# Substitutions in a minibinder against a Pantoea type 1 fimbrial protein

The starting design was a 71-residue, arginine-rich minibinder with two helices, and it had no reliably modelled position on its target, a type 1 fimbrial protein from Pantoea. All structures and binding effects described here were computed, not measured.

Target sequence: MPALKFTASLLALSLFSTAVLADEAHVCRSASLPQSSSAATLSDNTQFTCSSDISGTVPVLSKAGWKVTHVLEQSDMSALSSMKSGKMPPNPEDLTKTYWMIIIQK

Starting design: MRRRVLRYLREALRRQREIRRAVRRAVQEVYRFRRRGKDGESLDEFIRFAQKLERRFDAQERELERALRRS

Computed backbone of the complex, before any changes:
């Protein structure tokens, strides 16, 4: 423990610097599309919306300095919420809708 | 990882689990009506669809859990 104080101090400084300069992070989503759509496949053309000021494709976001830390396919819960009343939605293909969620960090 | 992202992921996981329960309740309601007419064929299609949803939910929940563990 005593000899580790110097390294712990350096780690604490590094952690404090990271916390003070804490990376900006956003959750971004693509359009919700049914599985039958060819546009539902994740690609470099997939458009993401992260905030009112931040949007684009992965290459565009990367060029702006964003790092993509996670990629998740998610179900569109708005279509699924209709099943809470015990009714099938009028268009069952709405139940197949998914979107891509990415987490970006700078 | 940012705390806002972690909160979003935890809430997303909670919502997905709640929707899974709602889907199961909706399936049970459909079974109550299955005794009407030609329900065997459409019921089989609904069951297969519900099983696909459950598998997708399982995969998505595992991804959310992995993302939370990285924190």
């Amino acid at each position: 423990m005593p000899a580790l104080k110097f390294t712990a101090s350096l780690l604490a400084l590094s952690l404090f610097s990271t916390a003070v300069l804490a990376d900006e992070a956003h959750v971004c989503r693509s359009a919700s599309l049914p599985q039958s759509s060819s546009a539902a496949t994740l690609s470099d053309n997939t458009q993401f919306t992260c905030s009112s000021d931040i949007s684009g494709t992965v290459p565009v976001l990367s060029k702006a300095g964003w790092k993509v830390t996670h990629v998740l396919e998610q179900s569109d819960m708005s279509a699924l919420s209709s099943m809470k009343s015990g009714k099938m939605p009028p268009n069952p293909e709405d139940l197949t809708k998914t979107y891509w969620m990415i987490i970006i960090q700078k | 990882m940012r705390r806002r992202v972690l909160r979003y992921l935890r809430e997303a996981l909670r919502r997905q689990r709640e929707i899974r329960r709602a889907v199961r309740r909706a399936v049970q309601e459909v079974y109550r009506f299955r005794r009407r007419g030609k329900d065997g064929e459409s019921l089989d299609e609904f069951i297969r669809f519900a099983q696909k949803l459950e598998r997708r939910f399982d995969a998505q929940e595992r991804e959310l859990e992995r993302a939370l563990r990285r924190s």

Each step made one or two substitutions in the best design so far and was compared with that design.

## Step 1: p.Arg2Tyr and p.Gln16Val

According to the structural model, p.Arg2Tyr with p.Gln16Val decreased binding. Both made the binder's first helix less polar, but neither design docked convincingly, so contacts offered no explanation.

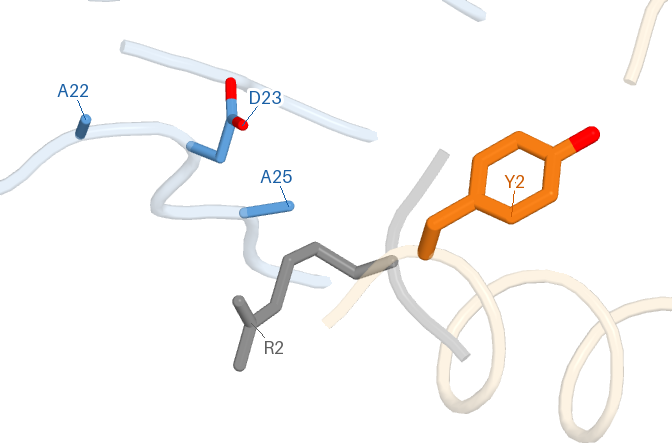
Binder p.Arg2Tyr with target Ala22, Asp23 and Ala25, showing the old side chain in gray, the new in orange and target residues in blue. Here and below, any dashes link polar atoms that lie close in one sampled model; some don't hold up in repeat predictions, and the text doesn't count them.

## Step 2: p.Arg2Phe and p.Phe46Leu

Edited by p.Arg2Phe and p.Phe46Leu, the binder was predicted to bind less strongly. The first helix gained an aromatic ring and the second lost one. Placement remained too uncertain to interpret.

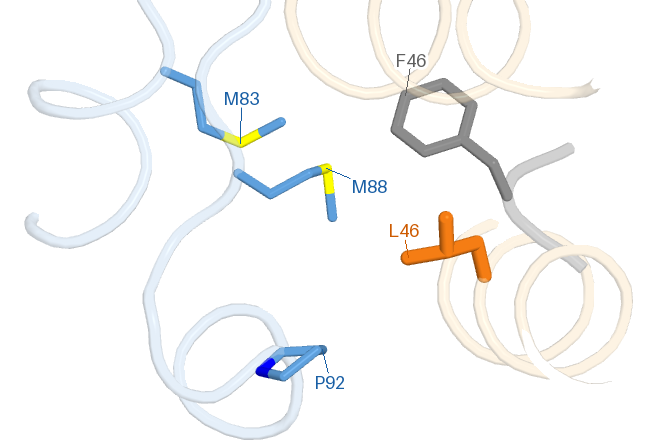
Binder p.Phe46Leu with target Met83, Met88 and Pro92.

## Step 3: p.Leu9Phe and p.Gln60Leu

Binding was modelled for p.Leu9Phe with p.Gln60Leu, which hurt it. A larger hydrophobic residue in the first helix and a new one in the second still gave no dependable pose, and the starting design stayed.

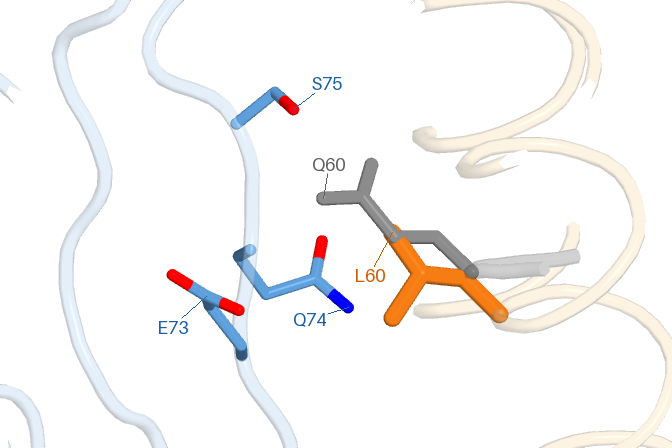
Binder p.Gln60Leu with target Glu73, Gln74 and Ser75.

## Step 4: p.Arg70Glu

Incorporating p.Arg70Glu boosted predicted affinity. The binder now docked confidently, and Glu70, at the end of its second helix, hydrogen-bonded to target His70 on a strand. A carboxylate can accept a hydrogen bond from histidine, which may have helped locate this end of the helix. The substitution was carried forward.

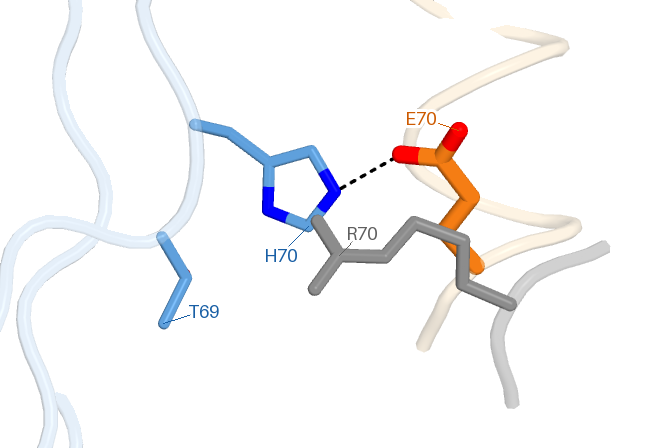
Binder p.Arg70Glu with target Thr69 and His70.

## Step 5: p.Leu9Val

In the structural model, p.Leu9Val decreased binding. Leu9, in the binder's first helix, had rested against target Ile103; with valine, the pose became uncertain again. Valine is shorter and less favorable in helices, so lost reach or helix stability could have been responsible.

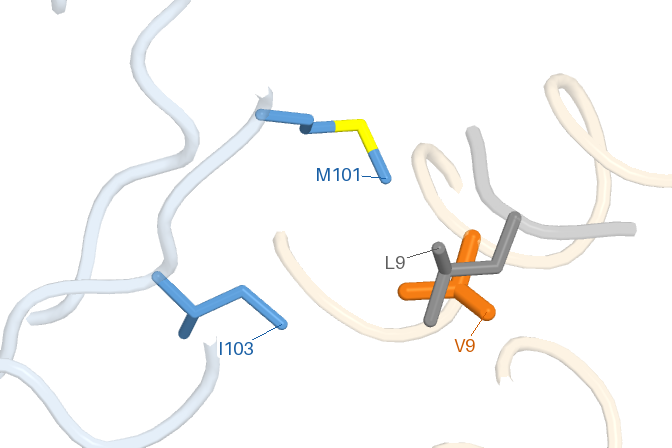
Binder p.Leu9Val with target Met101 and Ile103.

## Step 6: p.Gln16Glu and p.Glu63Tyr

With p.Gln16Glu and p.Glu63Tyr, the binder was expected to bind less strongly. Binder residue 16 traded packing against target Met77 for a hydrogen bond to target Gln74. Binder residue 63 still touched target Leu72, but hydrogen-bonded to target His70 instead of the target Glu73 backbone. The pose shifted, and binder Val5 left target Ala25, His26 and Val27, perhaps costing more than the new contacts returned.

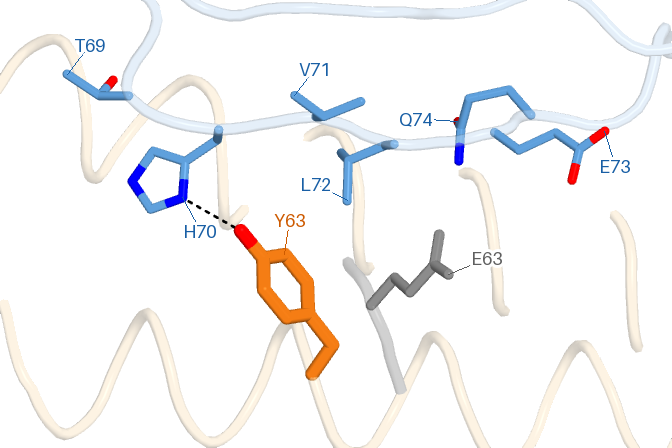
Binder p.Glu63Tyr with target His70, Leu72 and Glu73.

## Step 7: p.Ala22His and p.Gln60Glu

Binding was computed for p.Ala22His with p.Gln60Glu, which helped greatly. In the binder's first helix, Ala22 had touched only target Lys84; the larger histidine also reached target Met83 and hydrogen-bonded to the Lys84 backbone.

In the second helix, Glu60 kept glutamine's packing against target Gln74 and Ser75 and its hydrogen bonds to the serine's side chain and backbone. It added a bond from its own backbone to target Gln74. Nearby, binder Arg56 bonded to target Ser75, and binder Leu64 met target Met101. Both helices appeared better seated, although neither substitution could be credited separately. Both were kept.

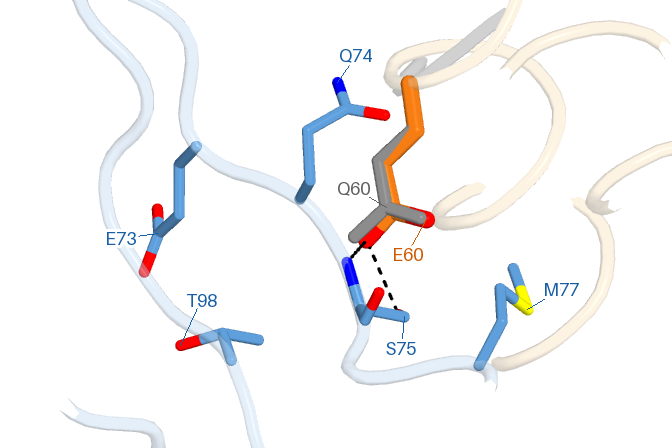
Binder p.Gln60Glu with target Gln74, Ser75 and Met77.

## Step 8: p.Val23Ile and p.Val30Tyr

Incorporating p.Val23Ile and p.Val30Tyr, both in the first helix, raised predicted affinity. Binder Ile23 touched target Met83 as valine had, while Tyr30 made no lasting contact where valine had grazed target Met88. The gains lay on the binder's second helix: Glu45 met target Met88, and Phe46 met target Met83 and Gly86. The benefit may therefore have been indirect, through how the helices sat together. This became the best design so far.

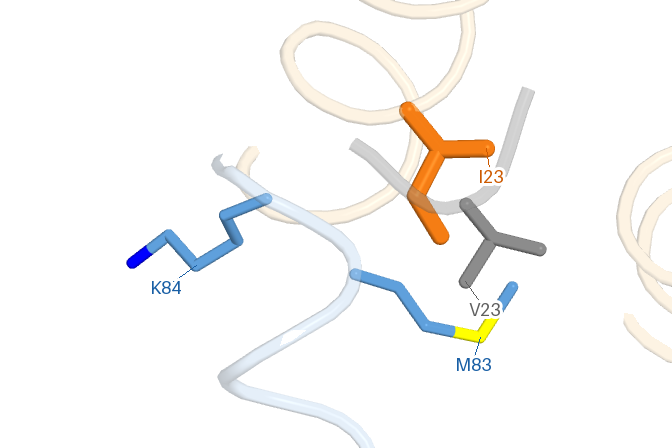
Binder p.Val23Ile with target Met83 and Lys84.

## Step 9: p.Ile19Gln and p.Ala67Ile

According to the model, p.Ile19Gln with p.Ala67Ile sharply decreased binding. Binder Ile19 had packed against Leu80 and Lys84 on a target helix, whereas glutamine touched Met77 instead. Binder residue 67 contacted target His70 and Leu72 both before and after. Several contacts of binder Glu45 and Phe46 disappeared, suggesting a disturbance well beyond the substituted positions.

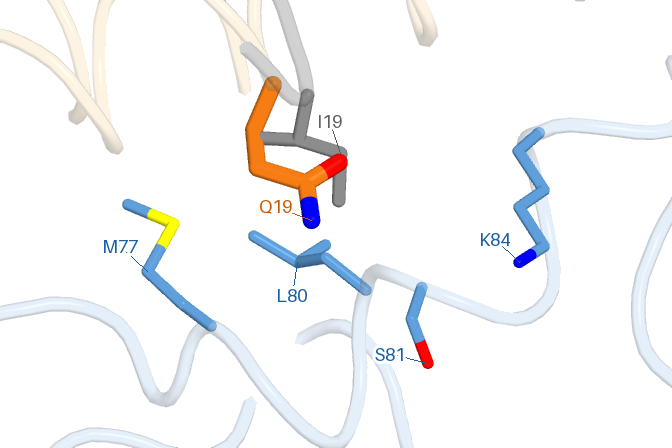
Binder p.Ile19Gln with target Met77, Leu80 and Lys84.

## Step 10: p.Glu18Gln and p.Phe46Leu

Edited by p.Glu18Gln and p.Phe46Leu, the binder was predicted to bind far less strongly. Binder Glu18 had only brushed target Lys84, but Phe46 had covered target Met83 and the loop residues Gly86, Lys87 and Met88. Neither replacement held a contact. A broad ring plausibly spanned this loop better than leucine, though the pairing left its share of the loss unknown.

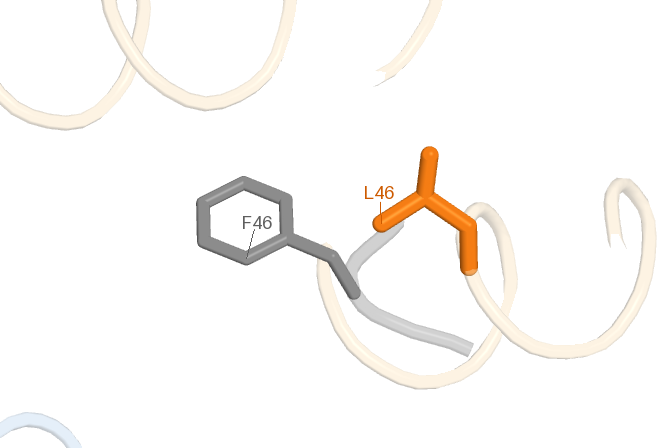
Binder p.Phe46Leu, with the old binder laid onto the new pose and no target residue near enough to draw.

## Step 11: p.Ile19Gln and p.Ser42Arg

Binding was modelled for p.Ile19Gln with p.Ser42Arg, which hurt it badly. Binder Gln19 again left target Leu80 and Lys84 for Met77. Binder Arg42 reached target Met88, which serine had not, but binder Glu45 and Phe49 lost that same methionine. A new contact did not guarantee a net gain.

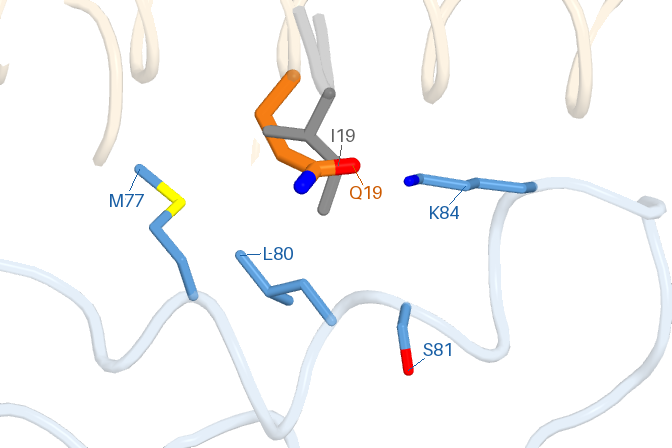
Binder p.Ile19Gln with target Met77, Leu80 and Lys84.

## Step 12: p.Ala67Ile

Incorporating p.Ala67Ile alone reduced predicted affinity. Isoleucine touched target His70 and Leu72 just as alanine had, but binder Glu63 lost target Leu72 and binder Leu64 lost target Met101. The branched side chain probably propped the second helix away from the target's strands.

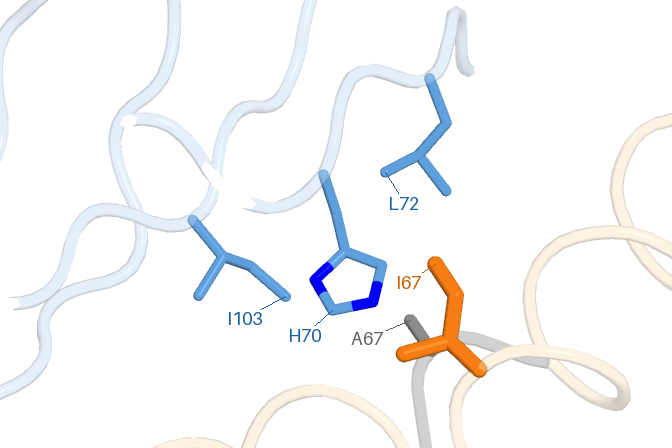
Binder p.Ala67Ile with target His70, Leu72 and Ile103.

## Step 13: p.Arg2Asn and p.Ala26Lys

In the model, p.Arg2Asn with p.Ala26Lys greatly decreased binding. Binder residue 2 went from grazing target Asp23 to packing against target Ala25. Binder Ala26 had lightly touched target Met83 and Gly86, while lysine met target Ser85. Despite some new contacts, binder Ile19 and His22 both lost target Lys84. The long lysine may have crowded the interface, but it was not tested alone.

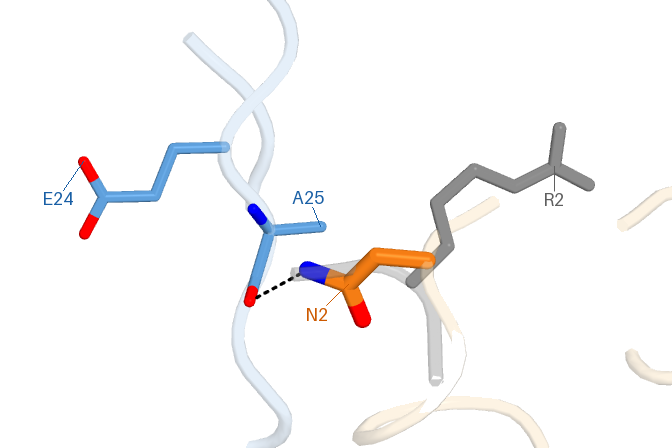
Binder p.Arg2Asn with target Glu24 and Ala25.

## Step 14: p.Leu53Phe

With p.Leu53Phe, the binder was expected to bind much less strongly. Leu53, in its second helix, had nestled against target Leu80 and Met83. Phenylalanine kept neither contact, and binder Ile19 also lost target Leu80. Both side chains are hydrophobic, so the rigid ring's size and shape were the likely problem.

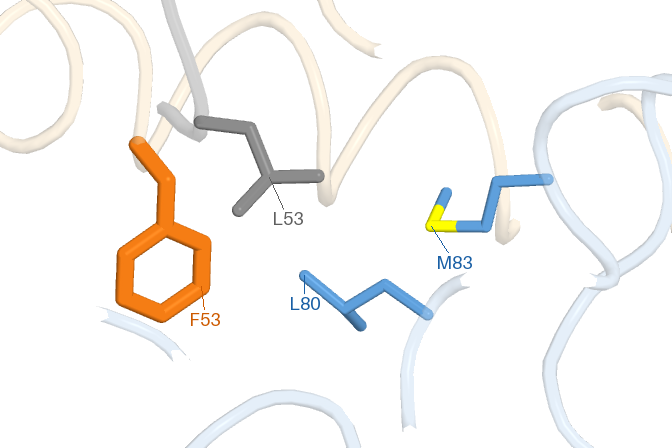
Binder p.Leu53Phe with target Leu80 and Met83.

## Step 15: p.Ser42Arg and p.Asp58Leu

Binding was computed for p.Ser42Arg with p.Asp58Leu, which hurt it severely. Neither second-helix position had a persistent target contact before or after. Binder Ile19, Phe49 and Leu53 each lost a target partner, but the contacts did not reveal why.

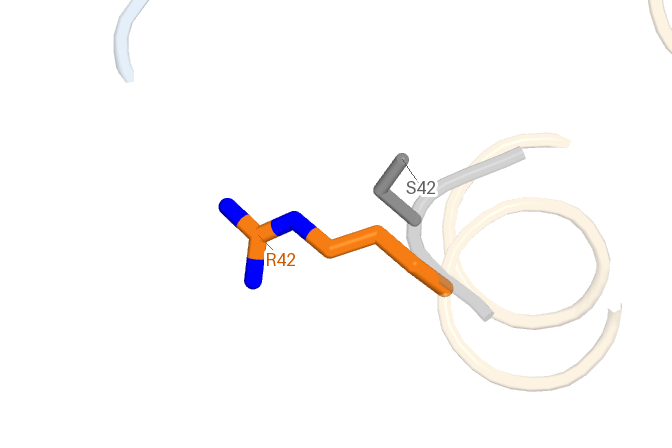
Binder p.Ser42Arg, with the old binder overlaid on the new pose and no target residue within drawing range.

## Step 16: p.Tyr8Glu and p.Ile19Gln

Incorporating p.Tyr8Glu and p.Ile19Gln reduced predicted affinity. Binder Tyr8 had lain across target Val27, Arg29 and Met101; glutamate kept the valine, formed a salt bridge with the arginine and lost the methionine. The pose shifted, and binder Gln19 left target Leu80 and Lys84 to hydrogen-bond with the backbone of target Ser75 and Met77. These polar contacts apparently did not repay the lost packing.

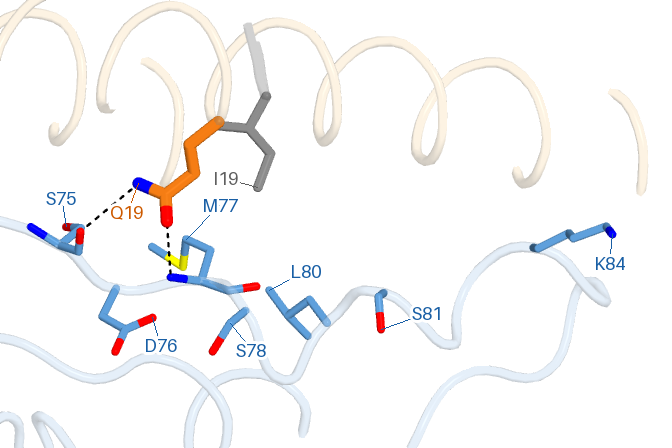
Binder p.Ile19Gln with target Ser75, Met77, Leu80 and Lys84.

## Step 17: p.Ile19Gln

According to the model, p.Ile19Gln alone greatly decreased binding. Glutamine once more exchanged target Leu80 and Lys84 for Met77, while binder His22 lost target Lys84 and binder Ile23 lost target Met83. Every design carrying Gln19 had fared worse, suggesting that the target's leucine and the hydrocarbon stem of its lysine needed a nonpolar partner.

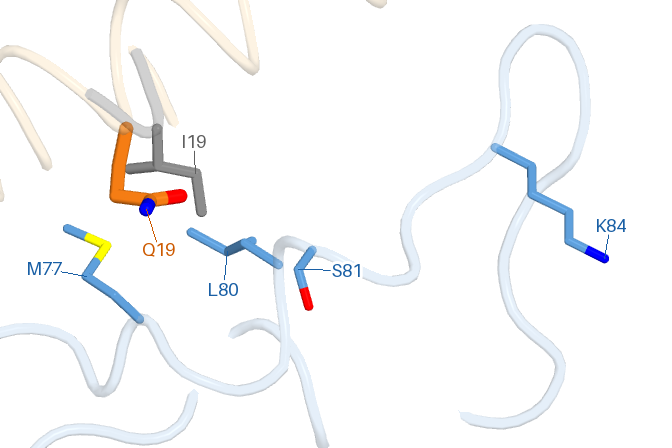
Binder p.Ile19Gln with target Met77, Leu80 and Lys84.

## Step 18: p.Glu45Leu and p.Arg56Thr

Edited by p.Glu45Leu and p.Arg56Thr, the binder was predicted to bind far less strongly. Binder Leu45 preserved glutamate's contact with target Met88. Binder Arg56 had hydrogen-bonded to both target Ser75 and the target Leu95 backbone, whereas threonine merely grazed the serine. Losing this long bridge was a plausible cause, though not an isolated one.

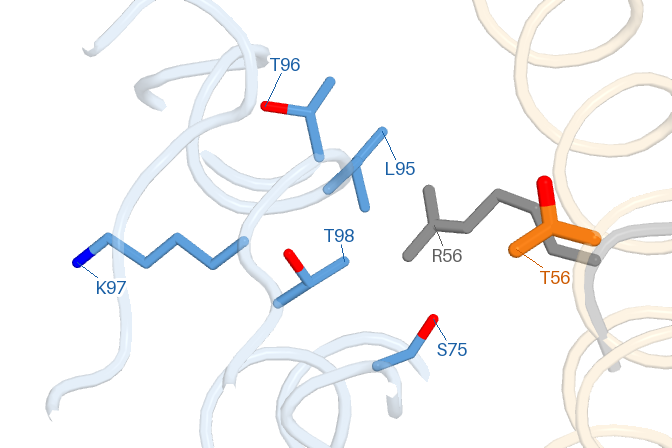
Binder p.Arg56Thr with target Ser75 and Leu95.

## Step 19: p.Ala50Leu

Binding was modelled for p.Ala50Leu, which hurt it greatly. Like alanine, binder Leu50 only skimmed target Met83. One helical turn away, binder Glu45 lost target Met88 and binder Phe46 lost target Gly86 and Lys87. The added bulk may have displaced these neighbors from the loop.

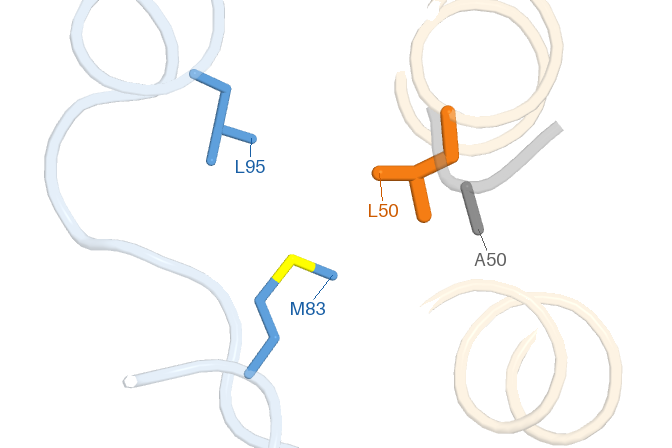
Binder p.Ala50Leu with target Met83 and Leu95.

## The final design and what the target wants

The best design overall came from step 8 and carried p.Ala22His, p.Val23Ile, p.Val30Tyr, p.Gln60Glu and p.Arg70Glu. Its interface was confidently modelled, and its predicted binding was far better than the starting design's.

Final design: MRRRVLRYLREALRRQREIRRHIRRAVQEYYRFRRRGKDGESLDEFIRFAQKLERRFDAEERELERALRES

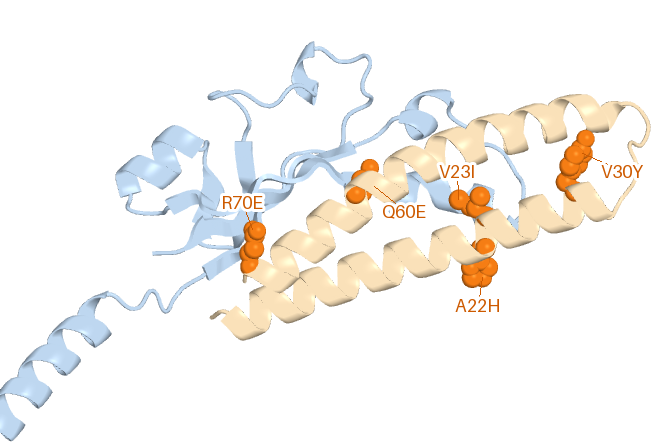
The final complex, with the target in pale blue, the binder in pale orange and side chains that differ from the start as orange spheres.

The predictions favored closely fitted hydrophobic side chains against the target's Met77 to Met88 stretch. Binder Ile19, Ile23, Leu53 and Phe57 covered its helix, flanked by His22, while Phe46 and Phe49 met the following loop. On the target's strands, binder Val5, Tyr8, Leu9 and Leu64 shared the surface formed by Val27, Leu72, Met101 and Ile103.

Polar side chains were favored where they had definite partners: binder Glu60 and a long Arg56 around target Ser75, and binder Glu70 at target His70. The clearest things to avoid, each tested alone, were a polar residue at binder position 19, a shorter one at 9, an aromatic ring at 53, and extra bulk in place of Ala50 or Ala67.